# Designing a minibinder for a HEAT repeat protein

The target is a HEAT repeat-containing protein from Actinomycetes.

Target sequence: MRVFAILRIDDDSLAERCRGALIHLARTDDDWDVRNAAGCAVFDLPGAERELETMRSMIAAEQEGFVRENVGAALAMFLRRRDSA

Starting binder: EEEEEEVAELLKRLKREIKNGDRGIEEVFIIIIRILLKVDFREFRRFLEEIREEIEEEEDEDSDYKKGRTRFIDLVIRLAEKFNDVLENA

A model of the two together, with the target as the first chain:
């Protein structure tokens, strides 16, 4: 994974807007590629821990197996990083 | 100053990831988001369209490989547009 581009979204309000936009796409877009990308990206933004219940609910509702598995893996990795801090 | 260097590096990195063809869209999307927070969408779209043209002009258009790359850049453009649209309308 190329994580050299650590996003510097330092404005809490901007970070919150970005998380909201991604969650909106992840919940509502017709294209599973979009839902997958948006769902995974939430966990790379500051404040993602504030979205955990929303993300669990969204993952549970996701009908496309690949998206459910992939976003679920992103959530699991996020929790491991949090618990190791 | 440092923002311009960061944008240039992000754009170069994005182009590399798109043309390389071996990473997930989720890794690319975060780069797209960072760019869109600093660069006008229309200018960014133009950059992406140029990459698309480069892919179409590459030799040996045979095949599933080229179709895969074209599908990928089209997804990138779509993600950029959708994300920008949600942000502007929020």
């Amino acid at each position: 994974m190329r994580v050299f581009a650590i996003l510097r979204i330092d404005d809490d309000s901007l970070a919150e807007r970005c998380r909201g936009a991604l969650i909106h796409l992840a919940r509502t877009d017709d294209d599973w590629d979009v839902r997958n990308a948006a769902g995974c990206a939430v966990f790379d933004l500051p404040g993602a821990e504030r979205e955990l219940e929303t993300m669990r609910s969204m993952i549970a509702a996701e009908q496309e197996g690949f998206v459910r598995e992939n976003v679920g893996a992103a959530l699991a990795m996020f929790l491991r990083r949090r618990d190791s801090a | 100053e440092e923002e311009e260097e960061e944008v240039a590096e992000l754009l170069k990195r994005l182009k590399r990831e798109i043309k390389n063809g071996d990473r997930g869209i989720e890794e690319v999307f975060i780069i797209i988001i960072r760019i869109l927070l600093k660069v006008d969408f229309r200018e960014f779209r133009r950059f992406l369209e140029e990459i698309r043209e480069e892919i179409e002009e590459e030799e040996d258009e045979d095949s599933d490989y080229k179709k895969g790359r074209t599908r990928f850049i089209d997804l990138v453009i779509r993600l950029a547009e959708k994300f920008n649209d949600v942000l502007e309308n929020a």

Nothing here was tested at the bench: the structures and all effects on binding are computed predictions.

## The binder's fourth helix

The first mutant, Lys82Tyr + Leu87Ile, is strongly disfavored by the calculation. In the starting binder, Lys82 forms a salt bridge with target Asp29 and rests against Val34, while Leu87 lies on target Ala21 and Arg17, hydrogen-bonding to the latter through its backbone. The mutant has no reliable pose. Tyrosine cannot supply the charge, and isoleucine suits a helix less well, so either could be responsible.

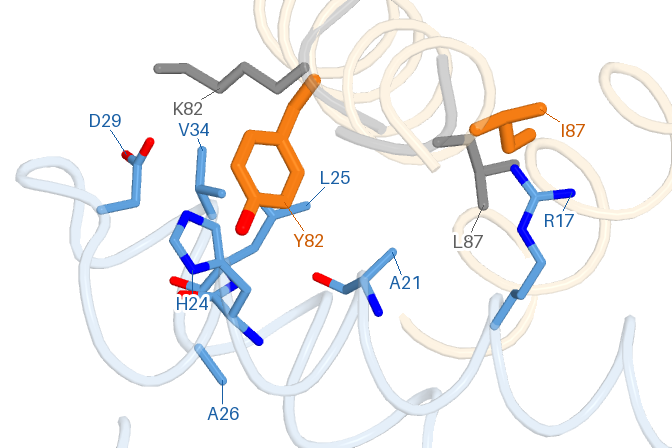
Lys82Tyr + Leu87Ile laid onto the earlier pose near target Arg17, Ala21, Asp29 and Val34, with old side chains gray, new ones orange and target residues blue. Here and below, any dashes link polar atoms that lie close in one sampled model; only those that persist from model to model count as bonds in the text.

The calculation heavily disfavors Glu17Gln + Arg78Tyr. Binder position 17 has no lasting contact in either form, but Arg78 pairs with target Asp31. Tyrosine lies against Asp31 and Val34 with no salt bridge. The binder shifts, its Lys82 loses packing on target Asp29 and Val34, and its Phe83 leaves target Cys18. The charge pair may help hold this helix in position.

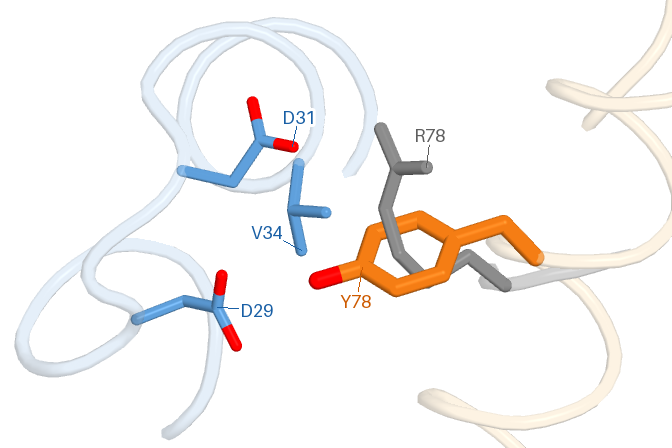
Arg78Tyr beside target Asp29, Asp31 and Val34.

Glu17Leu + Leu79Gln is disfavored by a wide margin. Binder Leu79 normally covers target Val34 and Ala37, whereas this mutant cannot be placed with confidence. A polar amide on that nonpolar patch is a plausible cause, though the change at binder position 17 may contribute.

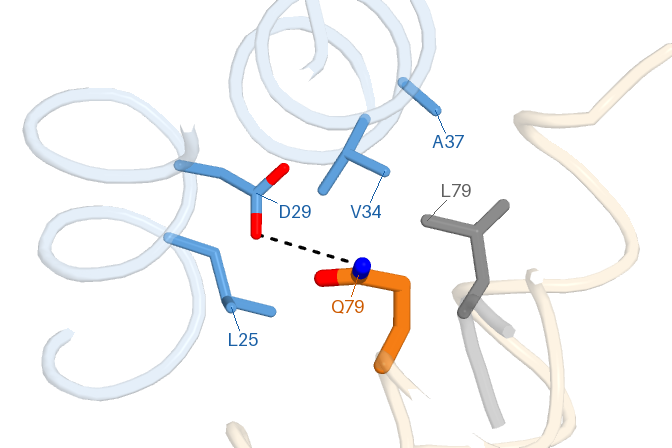
Leu79Gln near target Leu25, Val34 and Ala37.

## The second helix and the end of the fourth

Glu26Arg + Ala90Gln is favored by the calculation and becomes the best design so far. Binder Glu26 touches target Cys40 and hydrogen-bonds to Asn70. In a shifted pose, arginine instead hydrogen-bonds to the Cys40 backbone and forms a salt bridge with target Asp44, despite the like charge of target Arg81 nearby. At the binder's last position, where alanine has no steady partner, Gln90 hydrogen-bonds to target Arg17, including its backbone. Both mutations add polar contacts, and both are carried forward.

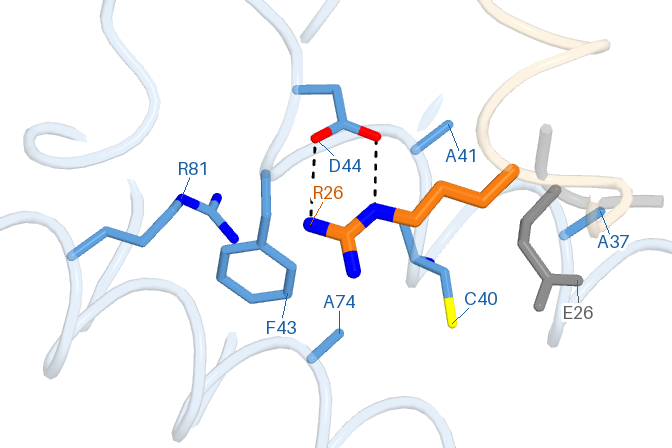
Glu26Arg among target Cys40, Asp44 and Arg81.

With Glu3Asp + Ile33Phe, the design is sharply disfavored. Binder position 3 stays clear of the target. Ile33 sits on target Leu22, but phenylalanine contacts Cys18 and Leu45 instead. The pose moves, separating binder Ile30 from target Asp44 and binder Leu79 from target Ala37. The ring probably fits this space poorly.

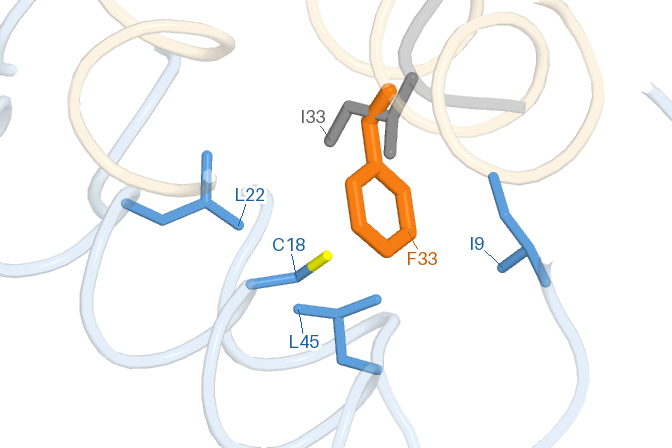
Ile33Phe among target Cys18, Leu22 and Leu45.

The calculation also strongly disfavors Asp40Ile + Lys82Ser. Neither residue at binder position 40 engages the target. Lys82 by now spans target Leu25, Asp29 and Val34, and serine keeps only Leu25, losing the salt bridge. Binder Ile30 gains target Ala41, but binder Leu79 loses target Ala37. Lysine seems useful for both its reach and its charge.

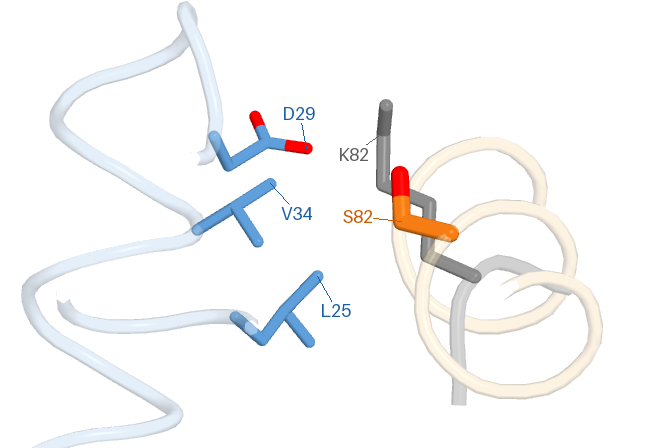
Lys82Ser near target Leu25, Asp29 and Val34.

Glu88Lys + Gln90Glu is neither favored nor disfavored, so the best design so far stands. Binder position 88 has no steady contact with either charge. Glu90 only grazes target Arg17 and Ala21, giving up the hydrogen bonds of Gln90. Those bonds may be worth little, unless the other mutation offsets their loss.

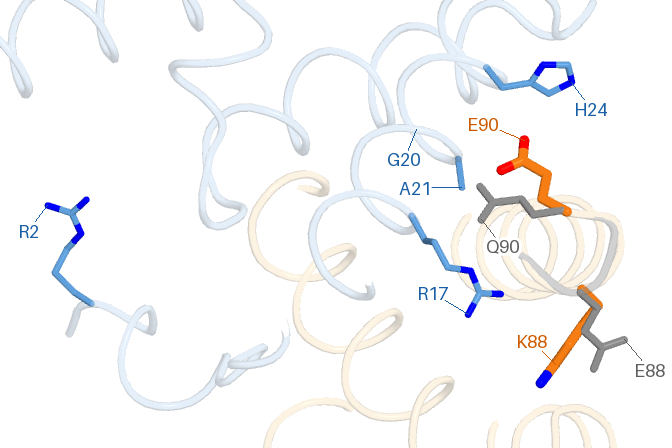
Glu88Lys + Gln90Glu, with target Arg17, Gly20 and Ala21.

Ile33Val + Val39Leu comes out heavily disfavored. Binder Val33 keeps target Leu22 and adds Leu45, while Leu39 just brushes target Ile6, which valine does not steadily reach. The pose shifts, however. Binder residues 87 and 90 gain packing, but binder Arg78 loses its salt bridge to target Asp31, and binder Leu79 leaves target Ala37. With both a larger and a smaller replacement accompanying a shift, isoleucine may be the size that seats the binder best.

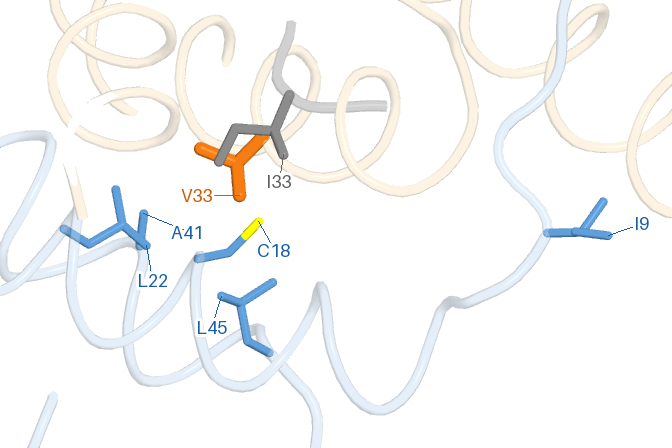
Ile33Val among target Cys18, Leu22 and Leu45.

## Around the target's aspartates

The calculation disfavors Val39Gly + Arg78Asn by a large margin. Binder position 39 makes no steady contact before or after. Short, neutral Asn78 scarcely reaches target Asp31 and Val34, and the salt bridge disappears, though binder Ile30 gains target Ala41. The missing charge is a likely cause, but glycine could also loosen the binder's loop.

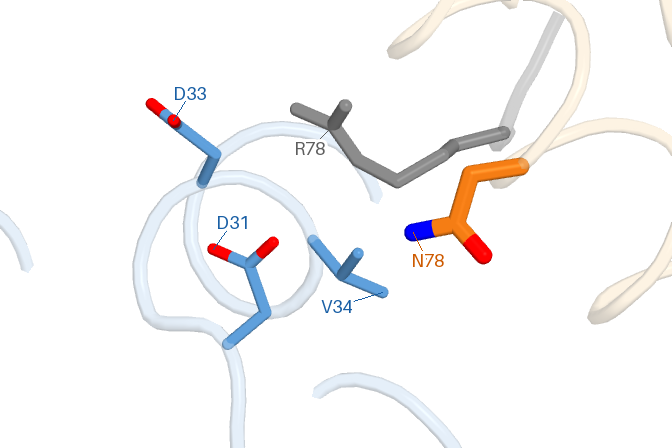
Arg78Asn near target Asp31, Asp33 and Val34.

Lys82Leu + Phe83Leu is strongly disfavored. It removes the binder's charged partner for target Asp29, along with the ring that covers target Cys18, Ala21 and Leu22. No dependable pose emerges, so the two losses cannot be weighed separately. Nonpolar character alone appears insufficient for this pair of positions.

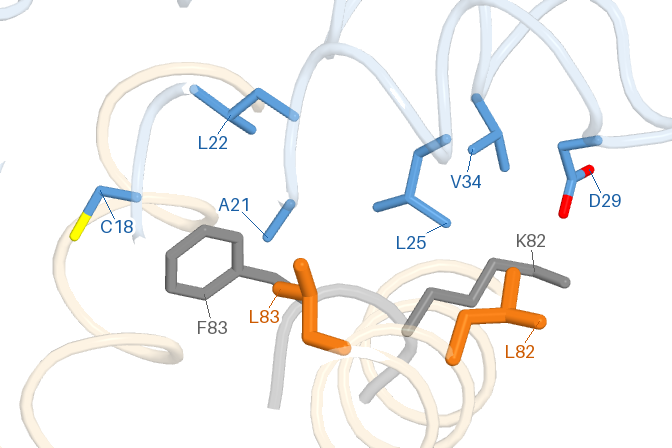
Lys82Leu + Phe83Leu, with target Cys18, Ala21, Leu22, Asp29 and Val34.

Ile30Ala + Arg78Asn is likewise far less favored than the best design so far. Binder Ile30 lies against target Asp44 and Leu45, while alanine keeps only a faint contact with Asp44. Asn78 again fails to pair with target Asp31. As the pose shifts, binder Leu87 gains target Cys18, but binder Arg26 loses its salt bridge to target Asp44. Ile30 may help support that neighboring charge pair.

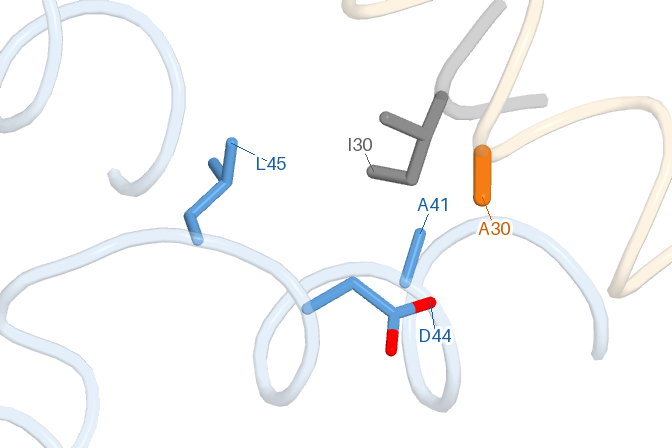
Ile30Ala near target Ala41, Asp44 and Leu45.

## The nonpolar face

The calculation favors Leu75Phe + Val86Ala, which becomes the best design so far. Binder Leu75 touches target Asp33, and phenylalanine extends the contact to Val34. Binder Ala86 keeps target Ala21 and Leu25 but gives up the contact valine has with His24. Nearby, binder Leu87 gains target Cys18 and Ala21, and binder Gln90 packs against target Arg17 while losing the hydrogen bond to its backbone. Binder Arg26 is also no longer close to target Arg81. The ring may add coverage while alanine lets the helix end settle closer, though neither is tested alone. Both are kept.

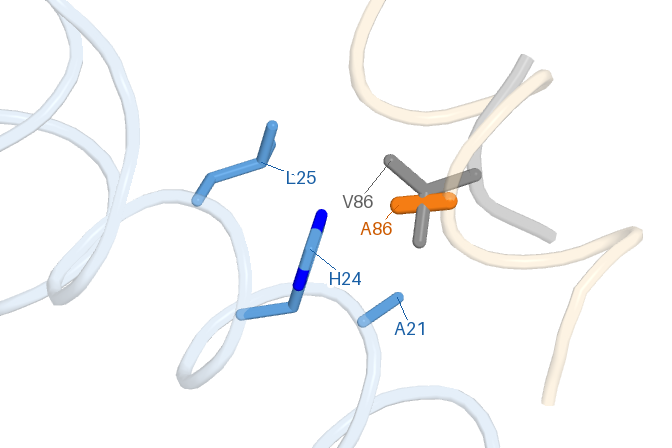
Val86Ala facing target Ala21, His24 and Leu25.

Leu37Trp + Phe83Tyr is sharply disfavored by the calculation. Binder Leu37 nestles among target Ile9, Leu14 and Cys18, and tryptophan loses Ile9. Binder Tyr83 keeps target Ala21 and Leu22 but trades Cys18 for Leu25. The pose shifts, taking binder Ile25 off target Ala37 and binder Lys82 off target Leu25. This patch may have little room for extra bulk or a hydroxyl group.

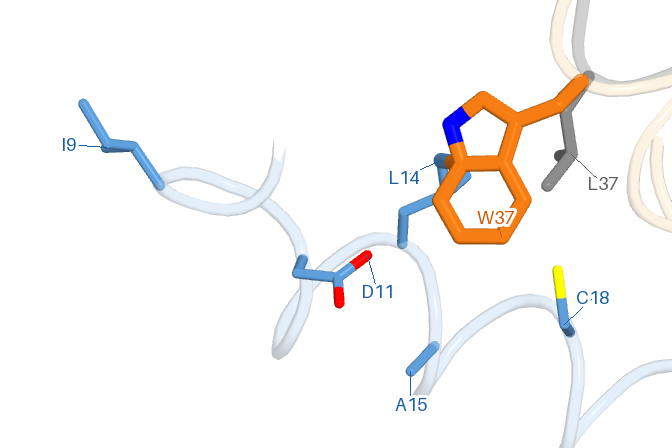
Leu37Trp among target Ile9, Leu14 and Cys18.

## The target's N-terminus and neighboring helices

Gly24Tyr + Arg34Ser is favored, and both mutations pass into the best design so far. Binder Gly24, in a loop, has no steady contact, whereas tyrosine lies against target Arg2 and Phe4. An aromatic ring suits both an arginine's flat charged group and another ring. Binder Arg34 rests on target Leu7, which serine hardly touches. The new aromatic contact is the more visible explanation, but serine's share is unknown.

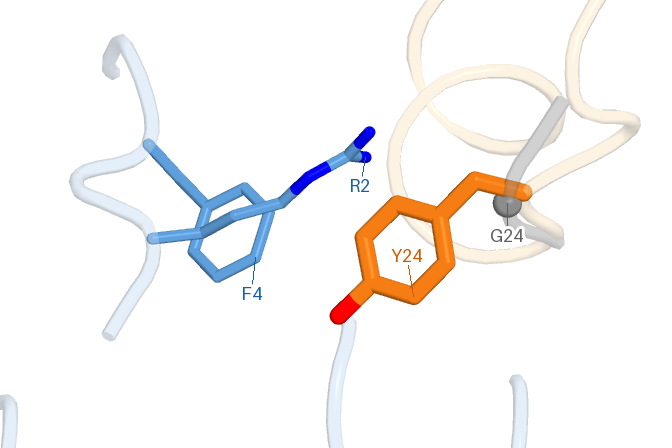
Gly24Tyr beside target Arg2 and Phe4.

The calculation disfavors Phe29Met + Leu87Phe. Binder Phe29 covers target Leu22, Ala37, Ala38 and Ala41, and methionine retains only Leu22 and Ala41. Binder Phe87 keeps target Cys18 and Arg17, including the backbone hydrogen bond, but exchanges Ala21 for Leu14. Binder Arg26 also loses its contact with target Phe4. Thinner coverage of the target's alanines may explain the decline.

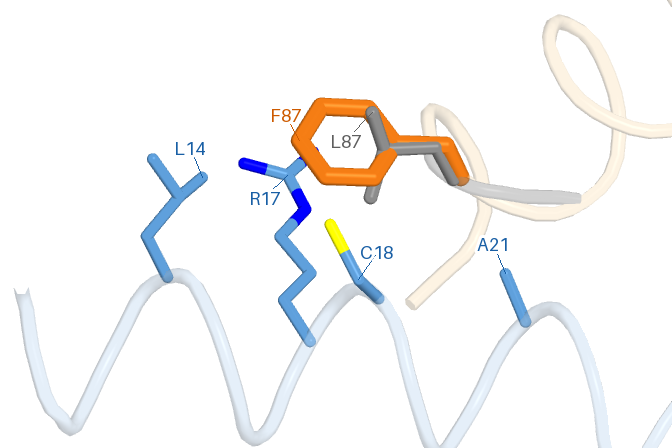
Leu87Phe near target Leu14, Arg17, Cys18 and Ala21.

Arg26His + Phe29Asp is disfavored as well. Binder Arg26 lies against target Phe4 and pairs with Asp44, but histidine touches only Cys40. Aspartate at binder position 29 keeps target Ala37 and Ala41, loses Leu22 and Ala38, and puts a charge on a nonpolar surface. Binder Tyr24 also leaves target Arg2, although binder Leu10 gains target Ile6. The lost salt bridge and the lost ring could both matter.

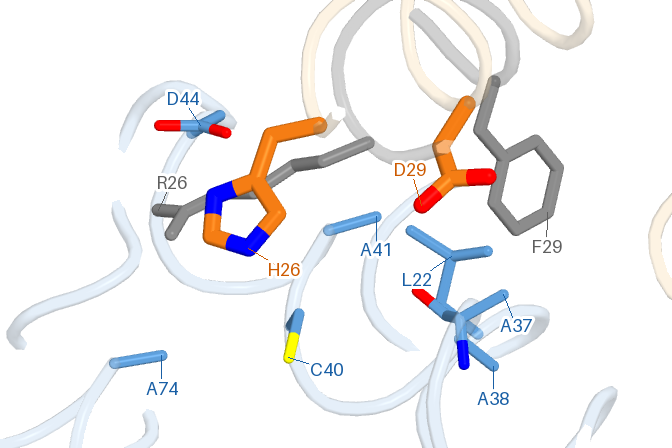
Arg26His + Phe29Asp, with target Leu22, Ala37, Cys40, Ala41 and Asp44.

## The interface as a whole

The best design overall carries Gly24Tyr + Glu26Arg + Arg34Ser + Leu75Phe + Val86Ala + Ala90Gln. The calculation strongly favors it over the start, and its interface is predicted with confidence.

Final binder: EEEEEEVAELLKRLKREIKNGDRYIREVFIIIISILLKVDFREFRRFLEEIREEIEEEEDEDSDYKKGRTRFIDFVIRLAEKFNDALENQ

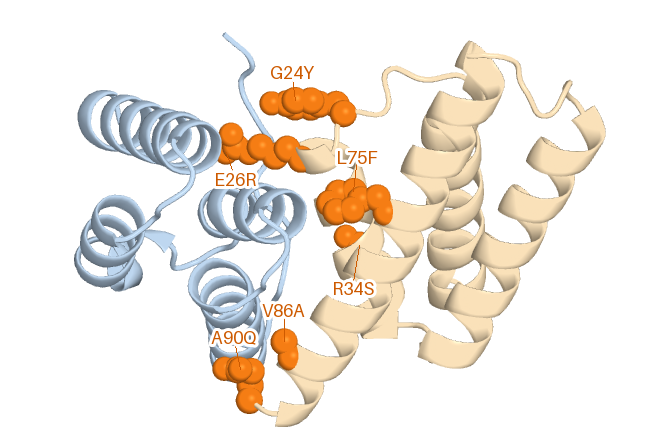
The final complex, with the target pale blue, the binder pale orange and side chains that differ from the start as orange spheres.

The predictions favor a closely fitted nonpolar center. Binder Phe29 and Phe83 cover target Leu22 and the nearby alanines, Ile33 also meets Leu22, and Ile30 meets Leu7 and Asp44. Binder Leu37 sits among target Ile9, Leu14 and Cys18, Leu79 covers target Val34 and Ala37, and Leu87 covers target Arg17, Cys18 and Ala21.

Around this center, they favor long, positive side chains facing the target's aspartates: binder Arg26 for Asp44, Arg78 for Asp31 and Lys82 for Asp29. At the edges, the favored design has aromatic rings at binder positions 24 and 75 and a small residue at 86, with binder Asp22 and Glu27 pairing with target Arg2. Positions 88 and 90 appear more tolerant.

Since every mutant combines mutations, the role of any one position remains an inference. On these predictions, the things to avoid are removing the positive charges, putting polar groups on the nonpolar face, and resizing the side chains at its center.